Mutational analysis of a minibinder against a halobacterial PAC2 family protein

The starting design was a 66-residue minibinder that lay against a PAC2 family protein from Halobacteria through an N-terminal loop, three strands and a helix. Every structure and binding outcome described here was computed rather than measured.

Target sequence: MTDDISLEIETADPPETNLVVAFPGPGMGAISANQYLIEQLGLEETGHVRAEGLAAVTPFADGRPYHHTRLFTSESLECTLLTSELPIPTHLTEPFGRILLEWVEDNGVDEVTVLTTMPTLASDDLFYVASEDYYDRRLADRSESLSLSPLTGGFFTGVNASLTSRAIDTDLRVGVLATAVERPHVLDGDAALRLVEGLQEIYEFDVDTDELRQFADRTRDHYRELVEQVEAQTRAQQRPAVEDRGFM

Starting binder sequence: MSNFFKTDRFAMIVPVETDKGEDLAIIYFYKGDDGKPKLAVETVSNDEELAKKVIKETLDEIKESV

A model of the two together, with the target as the first chain:
Amino acid sequence: MTDDISLEIETADPPETNLVVAFPGPGMGAISANQYLIEQLGLEETGHVRAEGLAAVTPFADGRPYHHTRLFTSESLECTLLTSELPIPTHLTEPFGRILLEWVEDNGVDEVTVLTTMPTLASDDLFYVASEDYYDRRLADRSESLSLSPLTGGFFTGVNASLTSRAIDTDLRVGVLATAVERPHVLDGDAALRLVEGLQEIYEFDVDTDELRQFADRTRDHYRELVEQVEAQTRAQQRPAVEDRGFM
Amino acid sequence: MSNFFKTDRFAMIVPVETDKGEDLAIIYFYKGDDGKPKLAVETVSNDEELAKKVIKETLDEIKESV
């Protein structure tokens, strides 16, 4: 009868005061950036989101299942990274945002950095939308070194709207770090790289980005080669060659 | 923790609009045993025609991006 959603955020330890969030979006740049940092810094999962009413999807890697939405905490960076591999259905974005913000406020999180990608951006620079206190704390001294520009206008939707809207009238510091994507429906490793480089400056840490650059190169090569293969097979035959259902 | 960024296999979940509302597609990129790139799509609803549509749209997007 109703599309009820029940969300609980379960953590073994309290989060750090700075939260970096990434949700699925164009080019998967935001979640790829957080995932790269998690792997490069060797962070362990410290929490997850349990959800009822969402599609039954369980990610796995290397023979191990894991929660679709997880938290990883770095005491040394004073950051907790939230990464989600499950897109939130449009009608559930408002209740999800509300529950996340309640958890933020109840658990001593003072600052949220939102990673995002926007296919409407014409430049591959980094862009921001931030509350004044976030800007003063994190961006004012770094805008020239990052080639950072404010987004001149627009609208956020979904969970990003909830997070940014909360900063208007509260003490929560919120900043959005945004970059362009070329191909919104496939992985864009270059967008992820730009977001990682932005976080390195904002939170003053270093990670080796060579593996992410190589990943971006391999995905571009994969896409190019795939299209060439399909086009060659289409000219020789009338059937698409890419309908392969033996996966999994 | 897996070494996601070193493998030649990756996947993503994207929302897809249908006549019945939103569905989810899982898009896989991998190399076959012959070394050739492959693309596969599943939908959470197990809708074969939707999966074929997503494959076509994904390839079209890649081609348009040159």

In the binder's loop, F5 nestled among target helix residues including Y36, L212 and F215. From the strands, binder F10, F29 and P37 met the target's helical stretch from T219 to Q229. Binder M12 and E61 engaged the target loop around H185, while binder I13 rested on target P87 and binder E22 hydrogen-bonded to target T90. Each mutant was made from the best design so far and compared with it.

(1) The I13F+E61L mutant showed reduced predicted binding. In the first strand, F13 kept target P87 and added V57 and E85. In the helix, L61 still touched target H185 but lost the hydrogen bonds to it, along with contact with R183 and P184. Losing that polar attachment may have been costly, although the mutations were not separated.

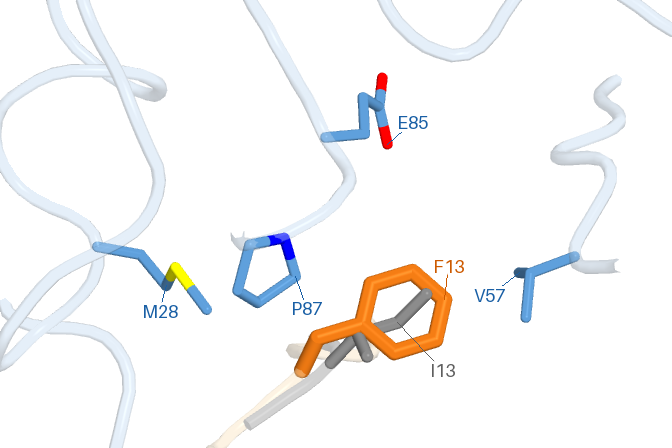
I13F is shown with the old side chain in gray, the new one in orange, and target M28, V57, E85 and P87 in blue. Throughout, dashed lines are the polar contacts of just the one model drawn; the description keeps to bonds found in a majority of the models.

(2) Introducing K6R+E48Q produced no appreciable shift in predicted binding. Binder loop position 6 exchanged a salt bridge with target E211 for one with D62, and helix position 48 lost its bridge to target R245. New contacts from binder M1 may have offset losses at F4 and F5. Neither mutation was kept.

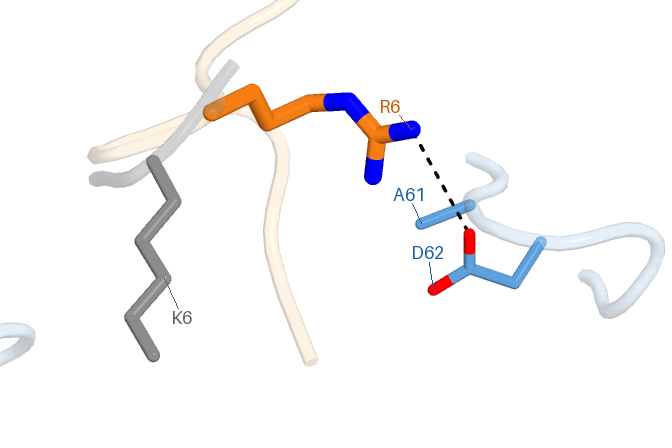
K6R is shown near target A61 and D62, with the old binder laid onto the new pose.

(3) The prediction for E22L was a loss of binding. This second-strand glutamate had hydrogen-bonded to the backbone and side chain of target T90. Leucine, whose side chain cannot form such bonds, leaned on target P89 instead, apparently a poor exchange. The starting design was retained.

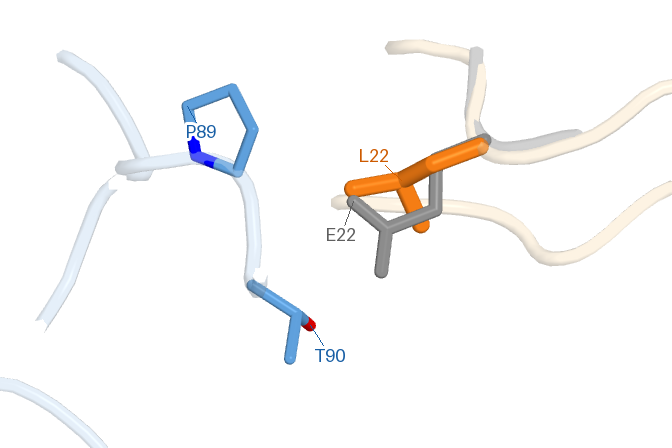
E22L is shown beside target P89 and T90.

(4) When the binder took on F29L, its engagement with the target was predicted to be enhanced. The second-strand phenylalanine had touched target V186, H222, Y223 and L226, whereas leucine kept only H222 and Y223. Elsewhere, binder I13 gained target P24 and V57, suggesting that the smaller side chain let the strands settle more favorably. This mutant became the best design so far.

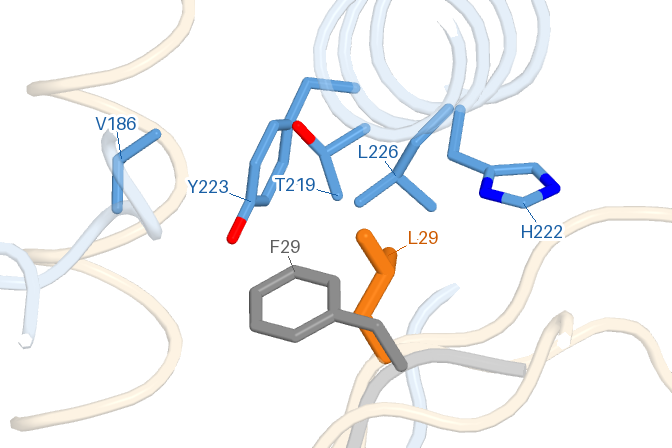
F29L is shown among target V186, T219, H222, Y223 and L226.

(5) The computed effect of N3D+L29F on binding was a reduction. Binder loop position 3 only grazed the target with either side chain. The restored phenylalanine recovered its earlier contacts, while binder I13 lost target P24 and V57. This mirrored the preceding mutant and pointed to the reversion, though N3D may have contributed. L29 was retained.

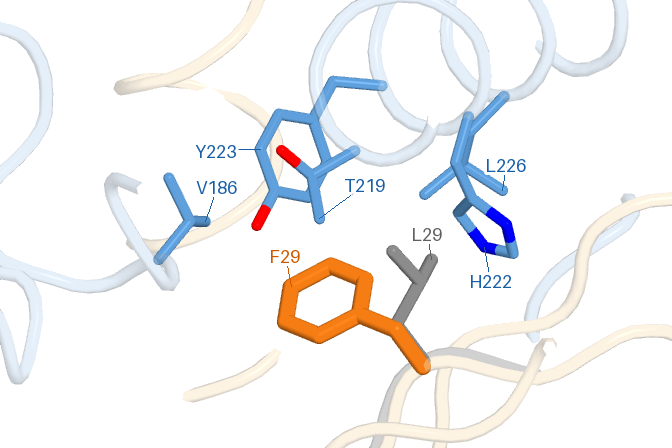
L29F is shown among target V186, T219, H222, Y223 and L226.

(6) The E48Q mutant showed essentially unchanged binding in the model. In the best design so far, this helix glutamate no longer held target R245, and glutamine found no lasting partner either. The charge seemed dispensable, and the mutation was not kept.

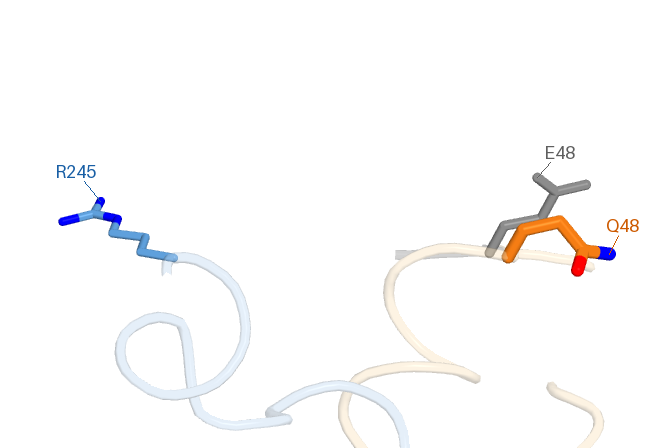
E48Q is shown with target R245.

(7) Introducing F4Y left predicted binding about where it was. Either ring at this loop position lay against target F215, so the added hydroxyl appeared to offer little. The binder kept F4.

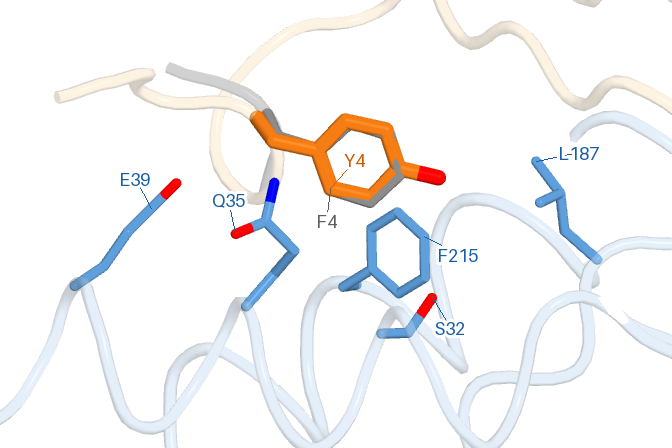
F4Y is shown with target S32, Q35, E39, L187 and F215.

(8) The prediction for V14T+I27Y was a large loss of binding. Binder V14 and I27, in the first and second strands, had both pressed against target H185. Afterwards, T14 merely brushed target P87, and Y27 scarcely reached H185. The binder shifted, separating its F5, M12 and I13 from target S32, L187 and P24, respectively. Added polarity or bulk may have disrupted a close nonpolar fit, but neither mutation could be blamed alone. Both were discarded.

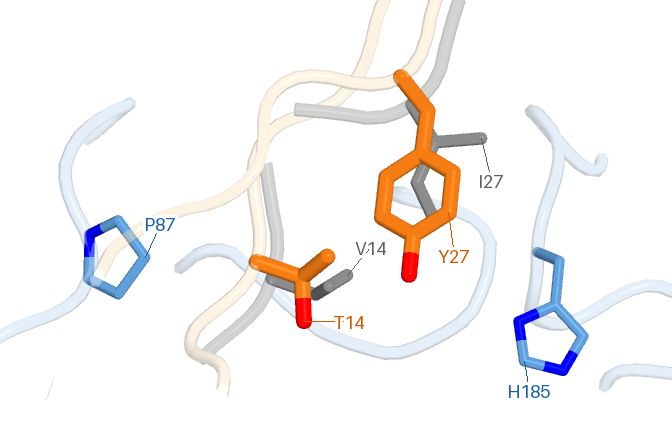
V14T+I27Y is shown near target P87 and H185.

(9) With I13Y, the binder's engagement was expected to be impaired. The first-strand isoleucine had fitted against target P24, V57 and P87. Tyrosine kept P87 but traded the others for M28 and E85, and binder K31 lost target H222. Together with the mutant containing I13F, this suggested that the nonpolar patch suited a compact branched side chain better than a ring. I13 stayed.

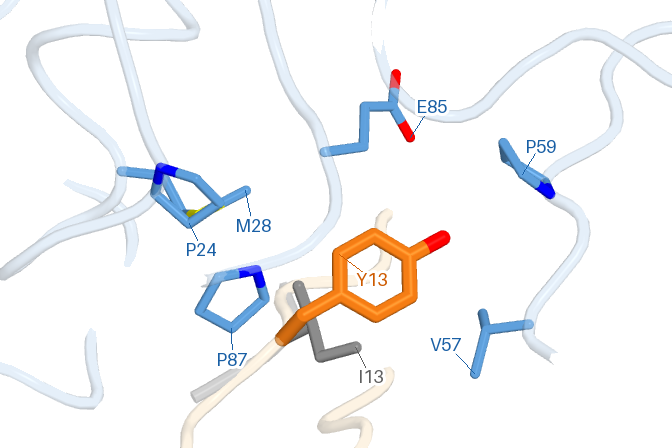
I13Y is shown among target P24, M28, V57, P59, E85 and P87.

(10) The modelled effect of S2N on binding was neutral. Near the binder's N-terminus, serine had only skimmed target E39, and asparagine made no persistent contact, so little seemed to depend on this position. The mutation was not adopted.

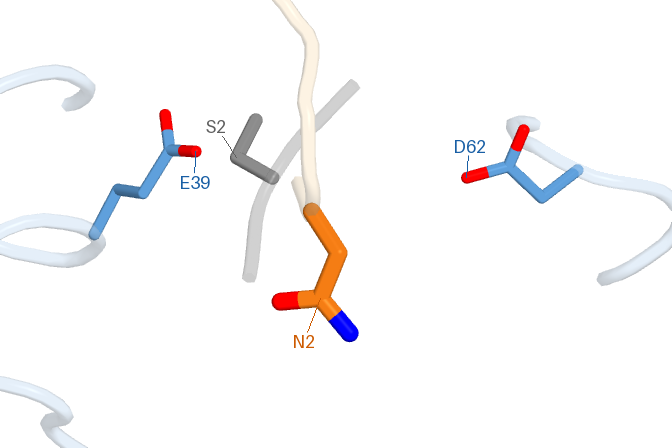
S2N is shown with target E39 and D62.

(11) The E22K mutant showed weaker predicted binding. Lysine lost the hydrogen bonds to target T90, and binder M12 and I13 also shed contacts. Since neither lysine nor leucine has a side chain that accepts hydrogen bonds, the results at this position suggested a need for an acceptor facing T90. E22 was retained.

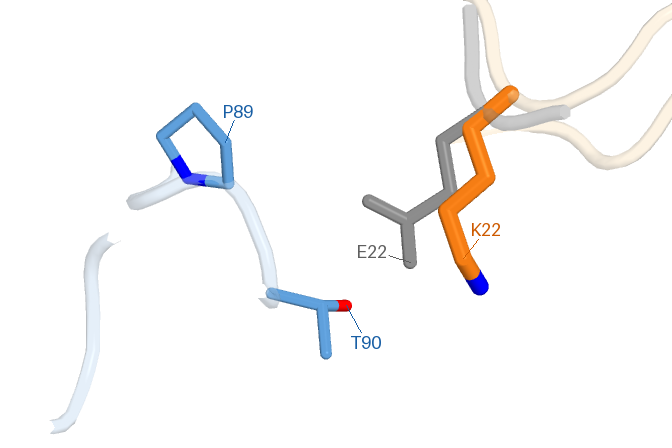
E22K is shown beside target P89 and T90.

(12) Introducing F10Y+P37M gave an improvement in predicted binding. In the first strand, Y10 preserved the ring's contacts with target L187, F215 and T219 and added a hydrogen bond to H222. In the third strand, M37 kept target E225, L226 and the backbone hydrogen bond to Q229, and also reached H222. Binder L29 and K31 meanwhile lost that histidine. Better engagement of target H222 was a plausible cause, although neither mutation was tested alone. Both were carried forward with F29L.

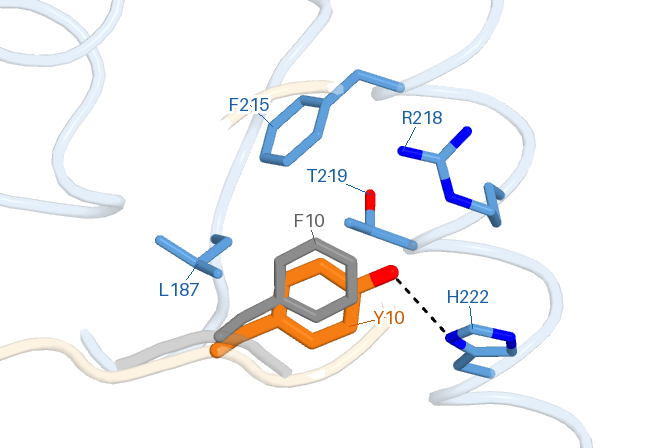
F10Y is shown among target L187, F215, R218, T219 and H222.

(13) The prediction for K36Y+K63Q was no real change in binding. Binder position 36, in the third strand, still lay against target Q229, and helix position 63 still met target V227. Neither contact appeared to need lysine's charge, and the pair was not kept.

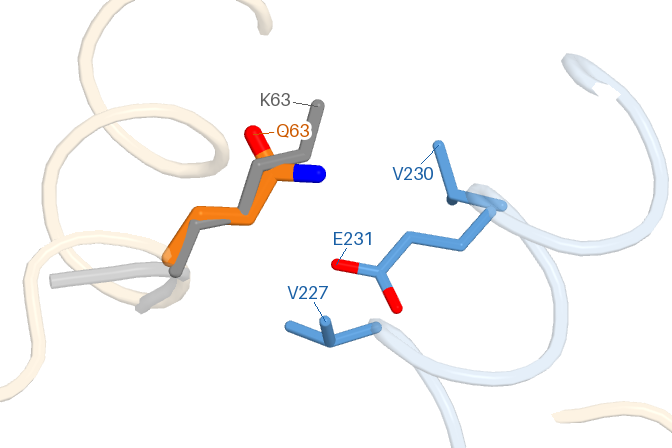
K63Q is shown near target V227, V230 and E231.

(14) When the binder took on E61Q, its engagement was predicted to strengthen. Glutamine kept contact with target R183 and H185 and, unlike the earlier leucine, preserved the hydrogen bond to the H185 backbone. Its bond to the histidine side chain was lost, but binder T58 supplied one, and binder E64 gained target R183. This rearrangement along the helix may have outweighed the loss of some nonpolar contacts elsewhere. E61Q joined the best design so far.

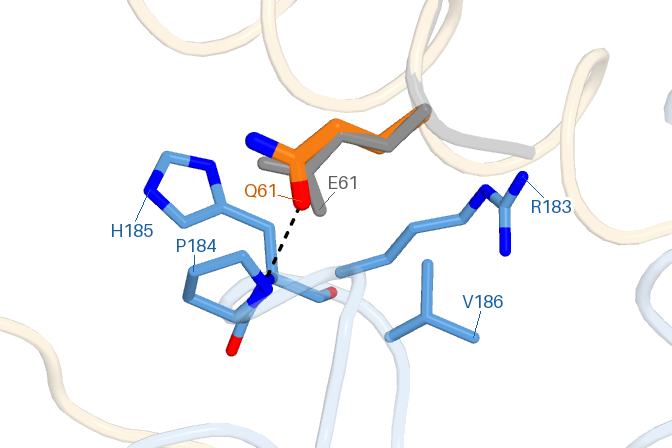
E61Q is shown beside target R183, P184, H185 and V186.

(15) The computed effect of V14I on binding was neutral. Isoleucine met target H185 as valine had, and binder P15 regained target P87. The first strand apparently accommodated the extra carbon without clear benefit, so V14 stayed.

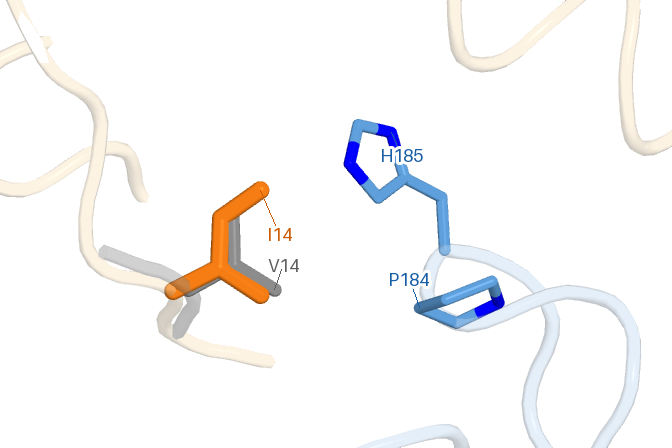
V14I is shown beside target P184 and H185.

(16) The V14I+S65A mutant showed largely unchanged predicted binding. I14 behaved as before, and position 65, at the end of the binder's helix, made only glancing contact with target R183 and V186 as either serine or alanine. Its hydroxyl seemed unimportant, and neither mutation was kept.

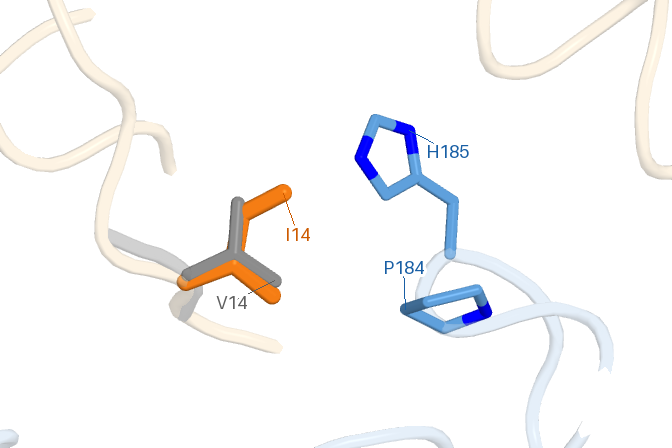
V14I is shown with target P184 and H185.

The best design overall carried F10Y+F29L+P37M+E61Q. It was predicted to bind far better than the starting design, and its interface was modelled with confidence.

Final binder sequence: MSNFFKTDRYAMIVPVETDKGEDLAIIYLYKGDDGKMKLAVETVSNDEELAKKVIKETLDQIKESV

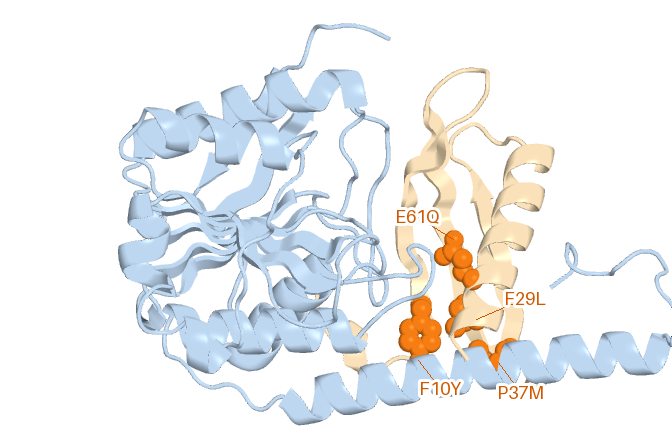
The final complex is shown with the target in pale blue, the binder in pale orange, and side chains that differ from the start as orange spheres.

Against the target's helices, the predictions favored a largely nonpolar binder surface. Aromatic F5 sat among target Y36, L212 and F215, and leucine was preferred to phenylalanine at binder position 29, facing target Y223. Binder Y10 and M37, supported only as a pair, offered target H222 a hydrogen bond and a flexible nonpolar contact.

Against the target's loops, the favored binder placed compact I13 by target P24 and P87, the acceptor E22 by target T90, and nonpolar M12, V14 and I27 around target H185, with neutral, polar Q61 bonding to that histidine's backbone. The changes tried at binder positions 2, 4, 6, 36, 48, 63 and 65 made little predicted difference. The predictions argued against aromatic rings at binder position 13, leucine or lysine at 22, and the combinations I13F+E61L and, above all, V14T+I27Y.